# Substitutions in an antibody Fv directed at a DUF2622 domain-containing protein

The starting design was an antibody Fv, modelled with its binding loops set against the helices and adjoining loops of a DUF2622 domain-containing protein from Morganellaceae. All structures and changes in binding described here were predicted by computer, and none was measured in the laboratory.

Target sequence: MSEYLVRVEIYDASIEDYEFLHNAMSGIGMYKSLHIQGLDLKALPDGTYFGASLLTAIALRDRVLAISRPLSSDEPSIFVAQVSDWASCLHSLN

Starting design: VH: EVQLVQSGAEVKKPGESLKISCKGSGYTFTLYSIAWVRQMPGKGLEWMGMIDLYTSFIRYSPSFQGQVTISADKSITTAYLQWSSLKASDTAMYYCARKTFDDGYSYDYWGQGTLVTVSS VL: DIVMTQTPLSSPVTLGQPASISCRSSQSRDPELLRRRLSWLQQRPGQPPRLLIYKASNRASGVPDRFSGSGAGTDFTLKISRVEAEDVGVYYCMQTAQSIPTFGGGTKVEIK

Structure prediction before any mutation:
Amino acid sequence: MSEYLVRVEIYDASIEDYEFLHNAMSGIGMYKSLHIQGLDLKALPDGTYFGASLLTAIALRDRVLAISRPLSSDEPSIFVAQVSDWASCLHSLN
Amino acid sequence: EVQLVQSGAEVKKPGESLKISCKGSGYTFTLYSIAWVRQMPGKGLEWMGMIDLYTSFIRYSPSFQGQVTISADKSITTAYLQWSSLKASDTAMYYCARKTFDDGYSYDYWGQGTLVTVSS
Amino acid sequence: DIVMTQTPLSSPVTLGQPASISCRSSQSRDPELLRRRLSWLQQRPGQPPRLLIYKASNRASGVPDRFSGSGAGTDFTLKISRVEAEDVGVYYCMQTAQSIPTFGGGTKVEIK
């Protein structure tokens, strides 16, 4: 099980399209928020997701492409990085 | 061989419900989107909406939002177009078409069409 | 919504002569995307539409080389170098550069 950071950009998308994207990404274990200390939910920057997956980076990218491309008028821009260490300065989601 | 096979022609009365189908074969169904296109008698093509088979995401043209329901059953590789209450103005040919993301978001395969006639 | 306007509405052609069909977009906000998302469809009488050209100039599989597409910006053209009897039908341009795709109004090619 590896931890990944995923950045996705989609084009000509409505607020509802972004909401669909966030829900679909959560279905593959990629979340737009972080749990720090289990009690305080932090917001990742726009278009950024974090989570754990058994997939390789290539396989995860392919899943993200399949999720995002029907929501986008141009080809989505996607970056997937396996993470060994991270630090953050993030706003709370309340 | 890629094929989209639609259900047969329908003759209906106003107020009746209808669900027509589009069955895909010869390819991995969940890798594509299926769109529905209306052609009224003697008229051009109108994009009605689509369903993406990987995500189940559905998009409607504003002209058809709330007028029809698009759905799919992935287990039998079939997309559907459905009316709850048909009108005479729904008389048309209805096509399904497969959207590819590899070739400029083009519609590379089309079903044979389903003629829907709504009259008293 | 991008409006696609086709001219002419009807193109009667002598067998073996060329035909040329024009498609113009109402918008040019992203002309490179529009070119990558511009397709041409053929609908023979009594048949479903068939993809002829994608990305403005690429022929689809099985499409004869007498069909060619060109264009940039907001103006696109489909040419048939020598019209054959089987080319009779209606031709549509289509844009998929926005969330809601749109078709041109169609151009009927017929033999005179």

Binder residues are marked VH or VL and numbered sequentially along each chain. VH covered a largely nonpolar helical patch: VH Tyr54 lay against target Ala66 and Ile67, VH Thr55 against target Phe20 and Ile67, and VH Phe57 against target Phe20 and Leu71. VH Asp52 rested on target Pro70, and VH Phe101 on target Arg69 and Pro70. The backbone of VH Leu31 hydrogen-bonded to target Arg69, while VH Arg59 formed a salt bridge with target Asp17.

VL faced acidic loops. Target Asp74 formed salt bridges with VL Arg36 and Arg37, touched VL Leu33 and lay near the like charge of VL Asp30. VL Ser99 hydrogen-bonded to target Asp12. Each design below was made from, and compared with, the parent sequence, meaning the best one up to that point.

1. VH Phe101Glu was predicted to diminish binding greatly. In CDR-H3, the phenyl ring had lain against target Arg69 and Pro70; with glutamate, the model could not place the Fv reliably. Although a carboxylate can pair with arginine, the result suggested that this site depended on the broad surface of a ring.

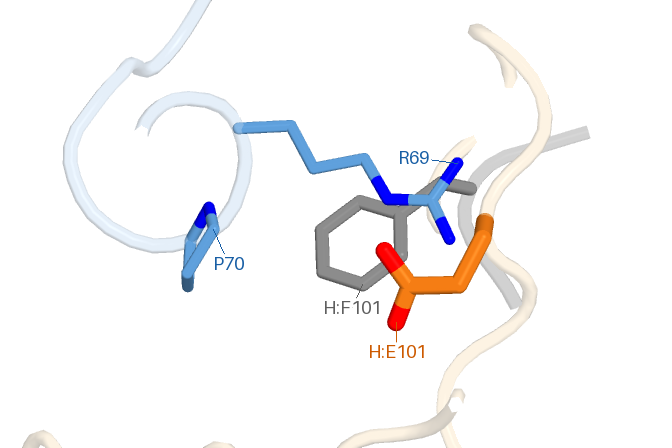
VH Phe101Glu overlaid on the parent pose, with the old side chain in gray, the new one in orange, and target Arg69 and Pro70 in blue. Here and below, any dashes link polar atoms that lie close in one sampled model; the description keeps to bonds found in a majority of the models.

2. With VL Ala97Gln, the design was far less likely to bind, by the model. This CDR-L3 alanine had only grazed target Ser73, yet its replacement left no dependable pose. So slight a contact did not explain the loss, though the longer side chain may have disturbed the loop.

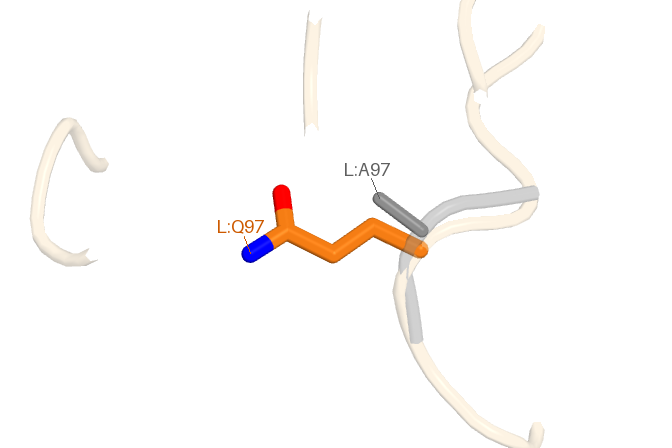
VL Ala97Gln, with no target residue near enough to be drawn.

3. VL Arg37Thr made binding much less likely, by the model. The CDR-L1 arginine had formed a salt bridge with target Asp74, and without it the arrangement of the complex became uncertain. Threonine is short and neutral, so its introduction probably left the neighbouring negative charges of target Asp74 and VL Asp30 less well balanced.

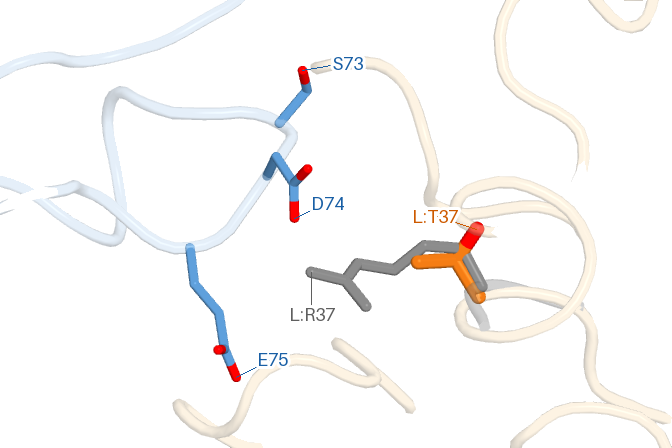
VL Arg37Thr overlaid on the parent pose, beside target Ser73, Asp74 and Glu75.

4. The substitution VH Tyr105Asn was predicted to diminish binding sharply. The CDR-H3 tyrosine had brushed target Arg69 and the stretch from Ser72 to Pro76, whereas the asparagine design had no convincing placement. Light contacts spread over a large ring may together have mattered more than any one of them suggested.

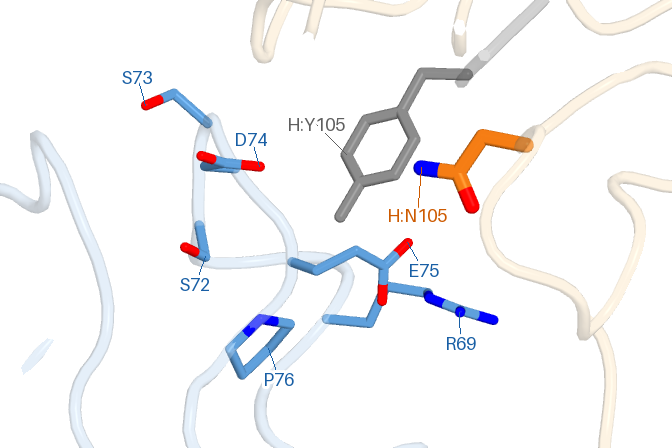
VH Tyr105Asn with target Arg69 and Ser72 to Pro76.

5. By the model, the VH Arg59Tyr design was far less likely to bind. In CDR-H2, the arginine had paired with target Asp17, and no reliable complex emerged with tyrosine. A phenol can donate a hydrogen bond but carries no positive charge, which was probably what this acidic site favored.

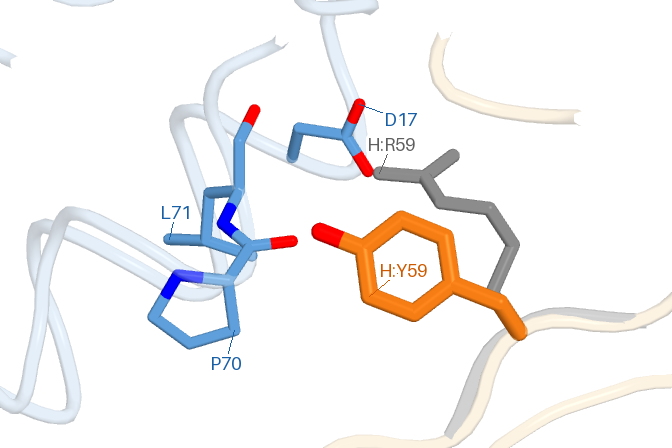
VH Arg59Tyr overlaid on the parent pose, near target Asp17, Pro70 and Leu71.

6. VH Tyr54Val was predicted to diminish binding substantially. The CDR-H2 ring had covered target Ala66 and Ile67 on a helix, while the valine design could not be positioned with confidence. Valine is nonpolar, but its short, branched side chain presumably could not reach across the same surface.

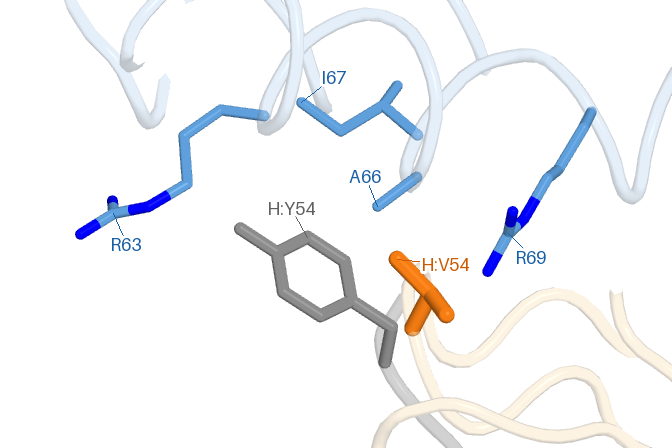
VH Tyr54Val overlaid on the parent pose, with target Arg63, Ala66, Ile67 and Arg69.

7. VH Tyr105Glu left the Fv much less likely to bind, by the model. The tyrosine's glancing contacts along the target loop gave way to an uncertain pose. Repulsion from target Asp74 and Glu75 may have contributed, but neutral asparagine had also fared badly, making loss of the ring the simpler common explanation.

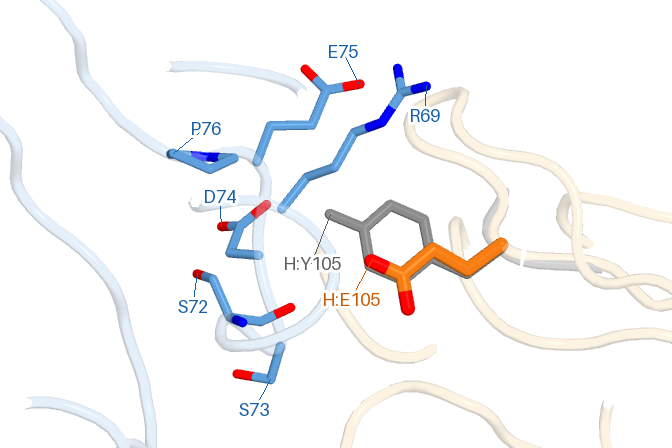
VH Tyr105Glu overlaid on the parent pose, alongside target Arg69 and Ser72 to Pro76.

8. For VH Tyr54Ser, the prediction was greatly diminished binding. Serine retained a hydroxyl but lacked the ring that had met target Ala66 and Ile67, and the model settled on no clear pose. Taken with valine, this implied that a small side chain was inadequate here, whether polar or nonpolar.

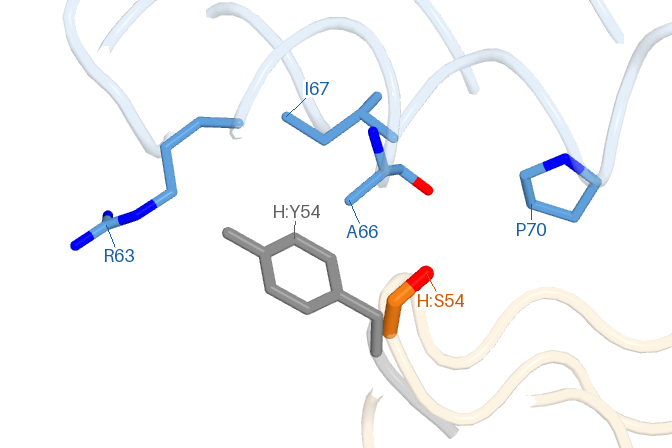
VH Tyr54Ser overlaid on the parent pose, with target Arg63, Ala66, Ile67 and Pro70.

9. VH Phe101Tyr was predicted to boost binding greatly, and this design replaced the start as the parent sequence. Tyrosine lay against target Arg69 and Pro70, just as phenylalanine had, so the contacts did not account for the gain. Its hydroxyl may have suited the polar surroundings of the arginine while the ring preserved the packing.

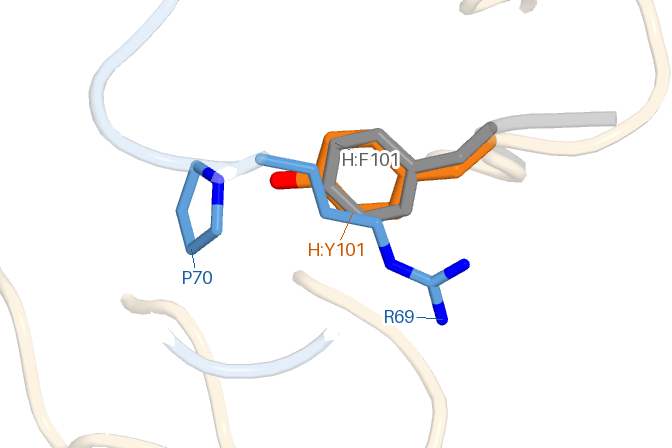
VH Phe101Tyr with target Arg69 and Pro70.

10. Compared with the new parent sequence, VH Tyr101Val was far less likely to bind, by the model. Removing the ring from target Arg69 and Pro70 left no trustworthy placement. Since both glutamate and valine fell well short of the aromatic residues, a large, flat side chain appeared to matter more than hydrophobicity alone.

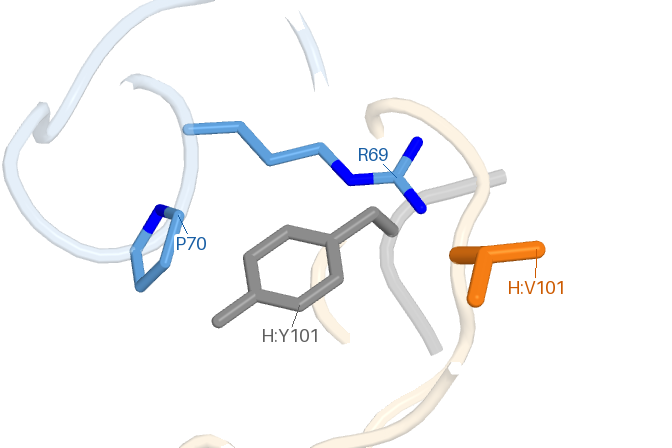
VH Tyr101Val overlaid on the parent pose, beside target Arg69 and Pro70.

11. VH Asp52Thr was predicted to diminish binding severely. The aspartate had rested against target Pro70, and the threonine design had no well-defined pose. That contact offered little explanation, as threonine can also pack against proline. The aspartate may instead have helped to shape CDR-H2.

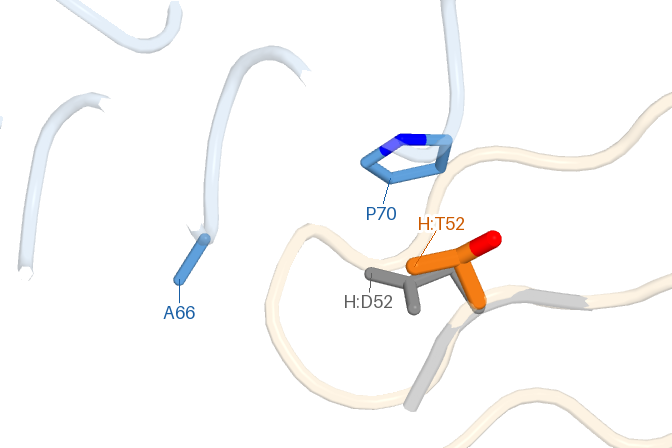
VH Asp52Thr overlaid on the parent pose, near target Ala66 and Pro70.

12. Adding a hydroxyl through VH Phe57Tyr made the design far less likely to bind, by the model. The CDR-H2 ring still met target Phe20 and Leu71 and even gained a hydrogen bond to target Asp17, so the contacts left the loss unexplained. Possibly the hydroxyl was costly to bury, or interfered with the pairing of target Asp17 and VH Arg59. An extra hydrogen bond was no guarantee of a better design.

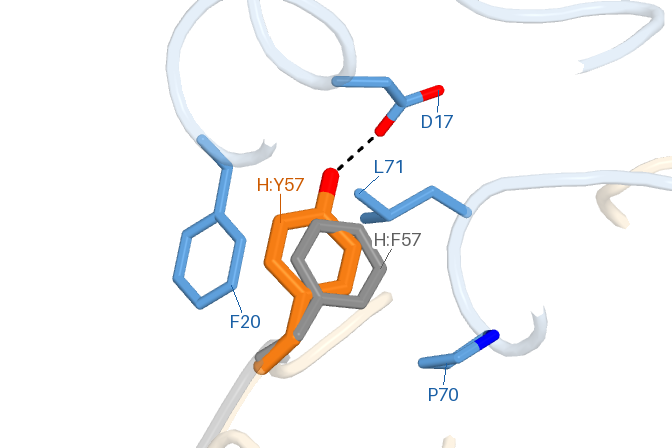
VH Phe57Tyr with target Asp17, Phe20, Pro70 and Leu71.

13. VH Phe57Asp was predicted to diminish binding greatly. Phenylalanine had supplied a nonpolar partner for target Phe20 and Leu71; aspartate yielded no reliable complex. A small, charged group was probably a poor match for that patch, particularly with target Asp17 close by.

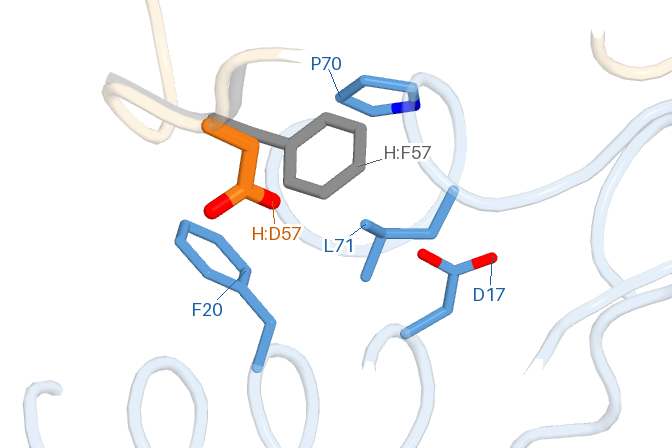
VH Phe57Asp overlaid on the parent pose, with target Asp17, Phe20, Pro70 and Leu71.

14. The VL Ser99Lys design was more likely to bind, by the model, and became the parent sequence, retaining VH Tyr101. In CDR-L3, serine had hydrogen-bonded to the backbone of target Asp12 and, through its own backbone, to that same residue. Lysine kept the former interaction, lost the latter, lay against target Asp12 and formed a salt bridge with target Asp17. Its length and positive charge plausibly suited this acidic edge of the site.

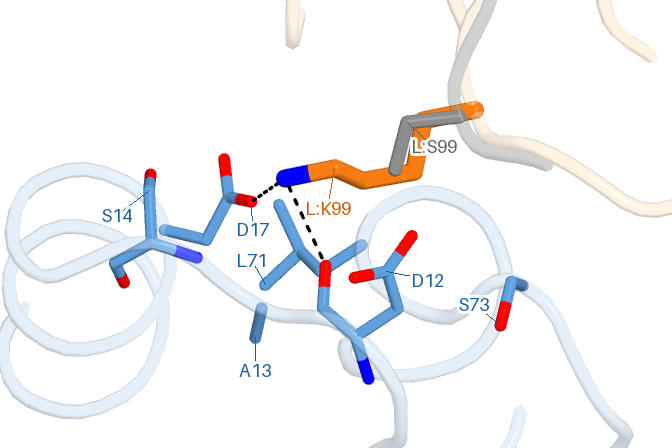
VL Ser99Lys with target Asp12, Ala13, Ser14, Asp17, Leu71 and Ser73.

15. With VH Phe57Val, binding became much less likely, by the model. The ring's contacts with target Phe20 and Leu71 were exchanged for an unresolved pose. Alongside the tyrosine and aspartate results, this suggested that the position needed both the reach of a ring and a wholly nonpolar side chain.

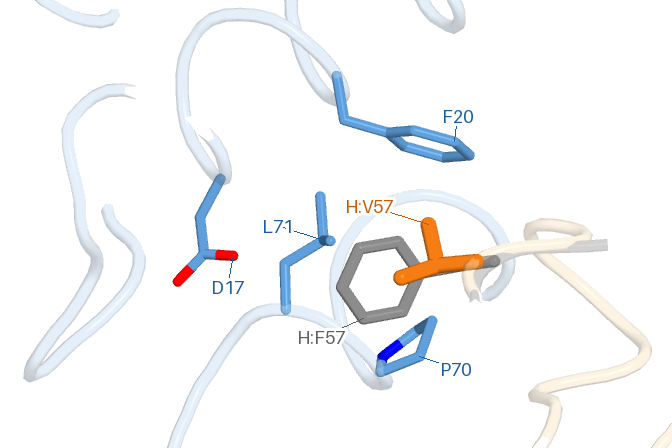
VH Phe57Val overlaid on the parent pose, near target Asp17, Phe20, Pro70 and Leu71.

16. VH Tyr105Trp was predicted to boost binding and was kept. In the parent sequence, tyrosine had packed against target Glu75, whereas tryptophan lay along target Ser72, Ser73, Asp74 and Glu75. The larger indole probably covered this loop more fully, consistent with the poor showing of the smaller asparagine and glutamate.

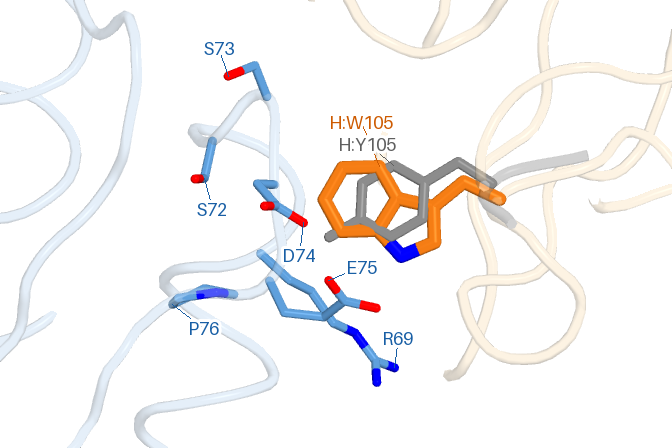
VH Tyr105Trp with target Arg69 and Ser72 to Pro76.

The best design overall combined VH Phe101Tyr, VL Ser99Lys and VH Tyr105Trp. By the model, it was far more likely to bind than the starting design, and its interface was predicted with confidence.

Final design: VH: EVQLVQSGAEVKKPGESLKISCKGSGYTFTLYSIAWVRQMPGKGLEWMGMIDLYTSFIRYSPSFQGQVTISADKSITTAYLQWSSLKASDTAMYYCARKTYDDGWSYDYWGQGTLVTVSS VL: DIVMTQTPLSSPVTLGQPASISCRSSQSRDPELLRRRLSWLQQRPGQPPRLLIYKASNRASGVPDRFSGSGAGTDFTLKISRVEAEDVGVYYCMQTAQKIPTFGGGTKVEIK

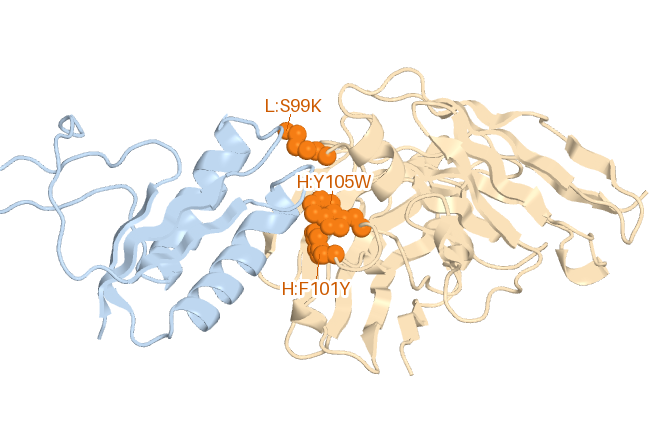
The whole final complex, with the target in pale blue, the binder in pale orange, and VH Tyr101, VH Trp105 and VL Lys99 as orange spheres.

Against this target, the predictions favored aromatic side chains over the helical patch and adjoining loop: VH Tyr54 on target Ala66 and Ile67, VH Phe57 on target Phe20 and Leu71, VH Tyr101 on target Arg69 and Pro70, and VH Trp105 along target Ser72 to Glu75. They also favored long, positive side chains at the surrounding aspartates, with VL Arg37 meeting target Asp74, and VH Arg59 and VL Lys99 meeting target Asp17.

The changes to avoid, according to the model, were replacing those rings with small or acidic residues, adding a hydroxyl to VH Phe57, and removing the charge of VH Arg59 or VL Arg37. VH Asp52 and VL Ala97 also appeared best retained despite their modest contacts, although only one alternative was tried at each.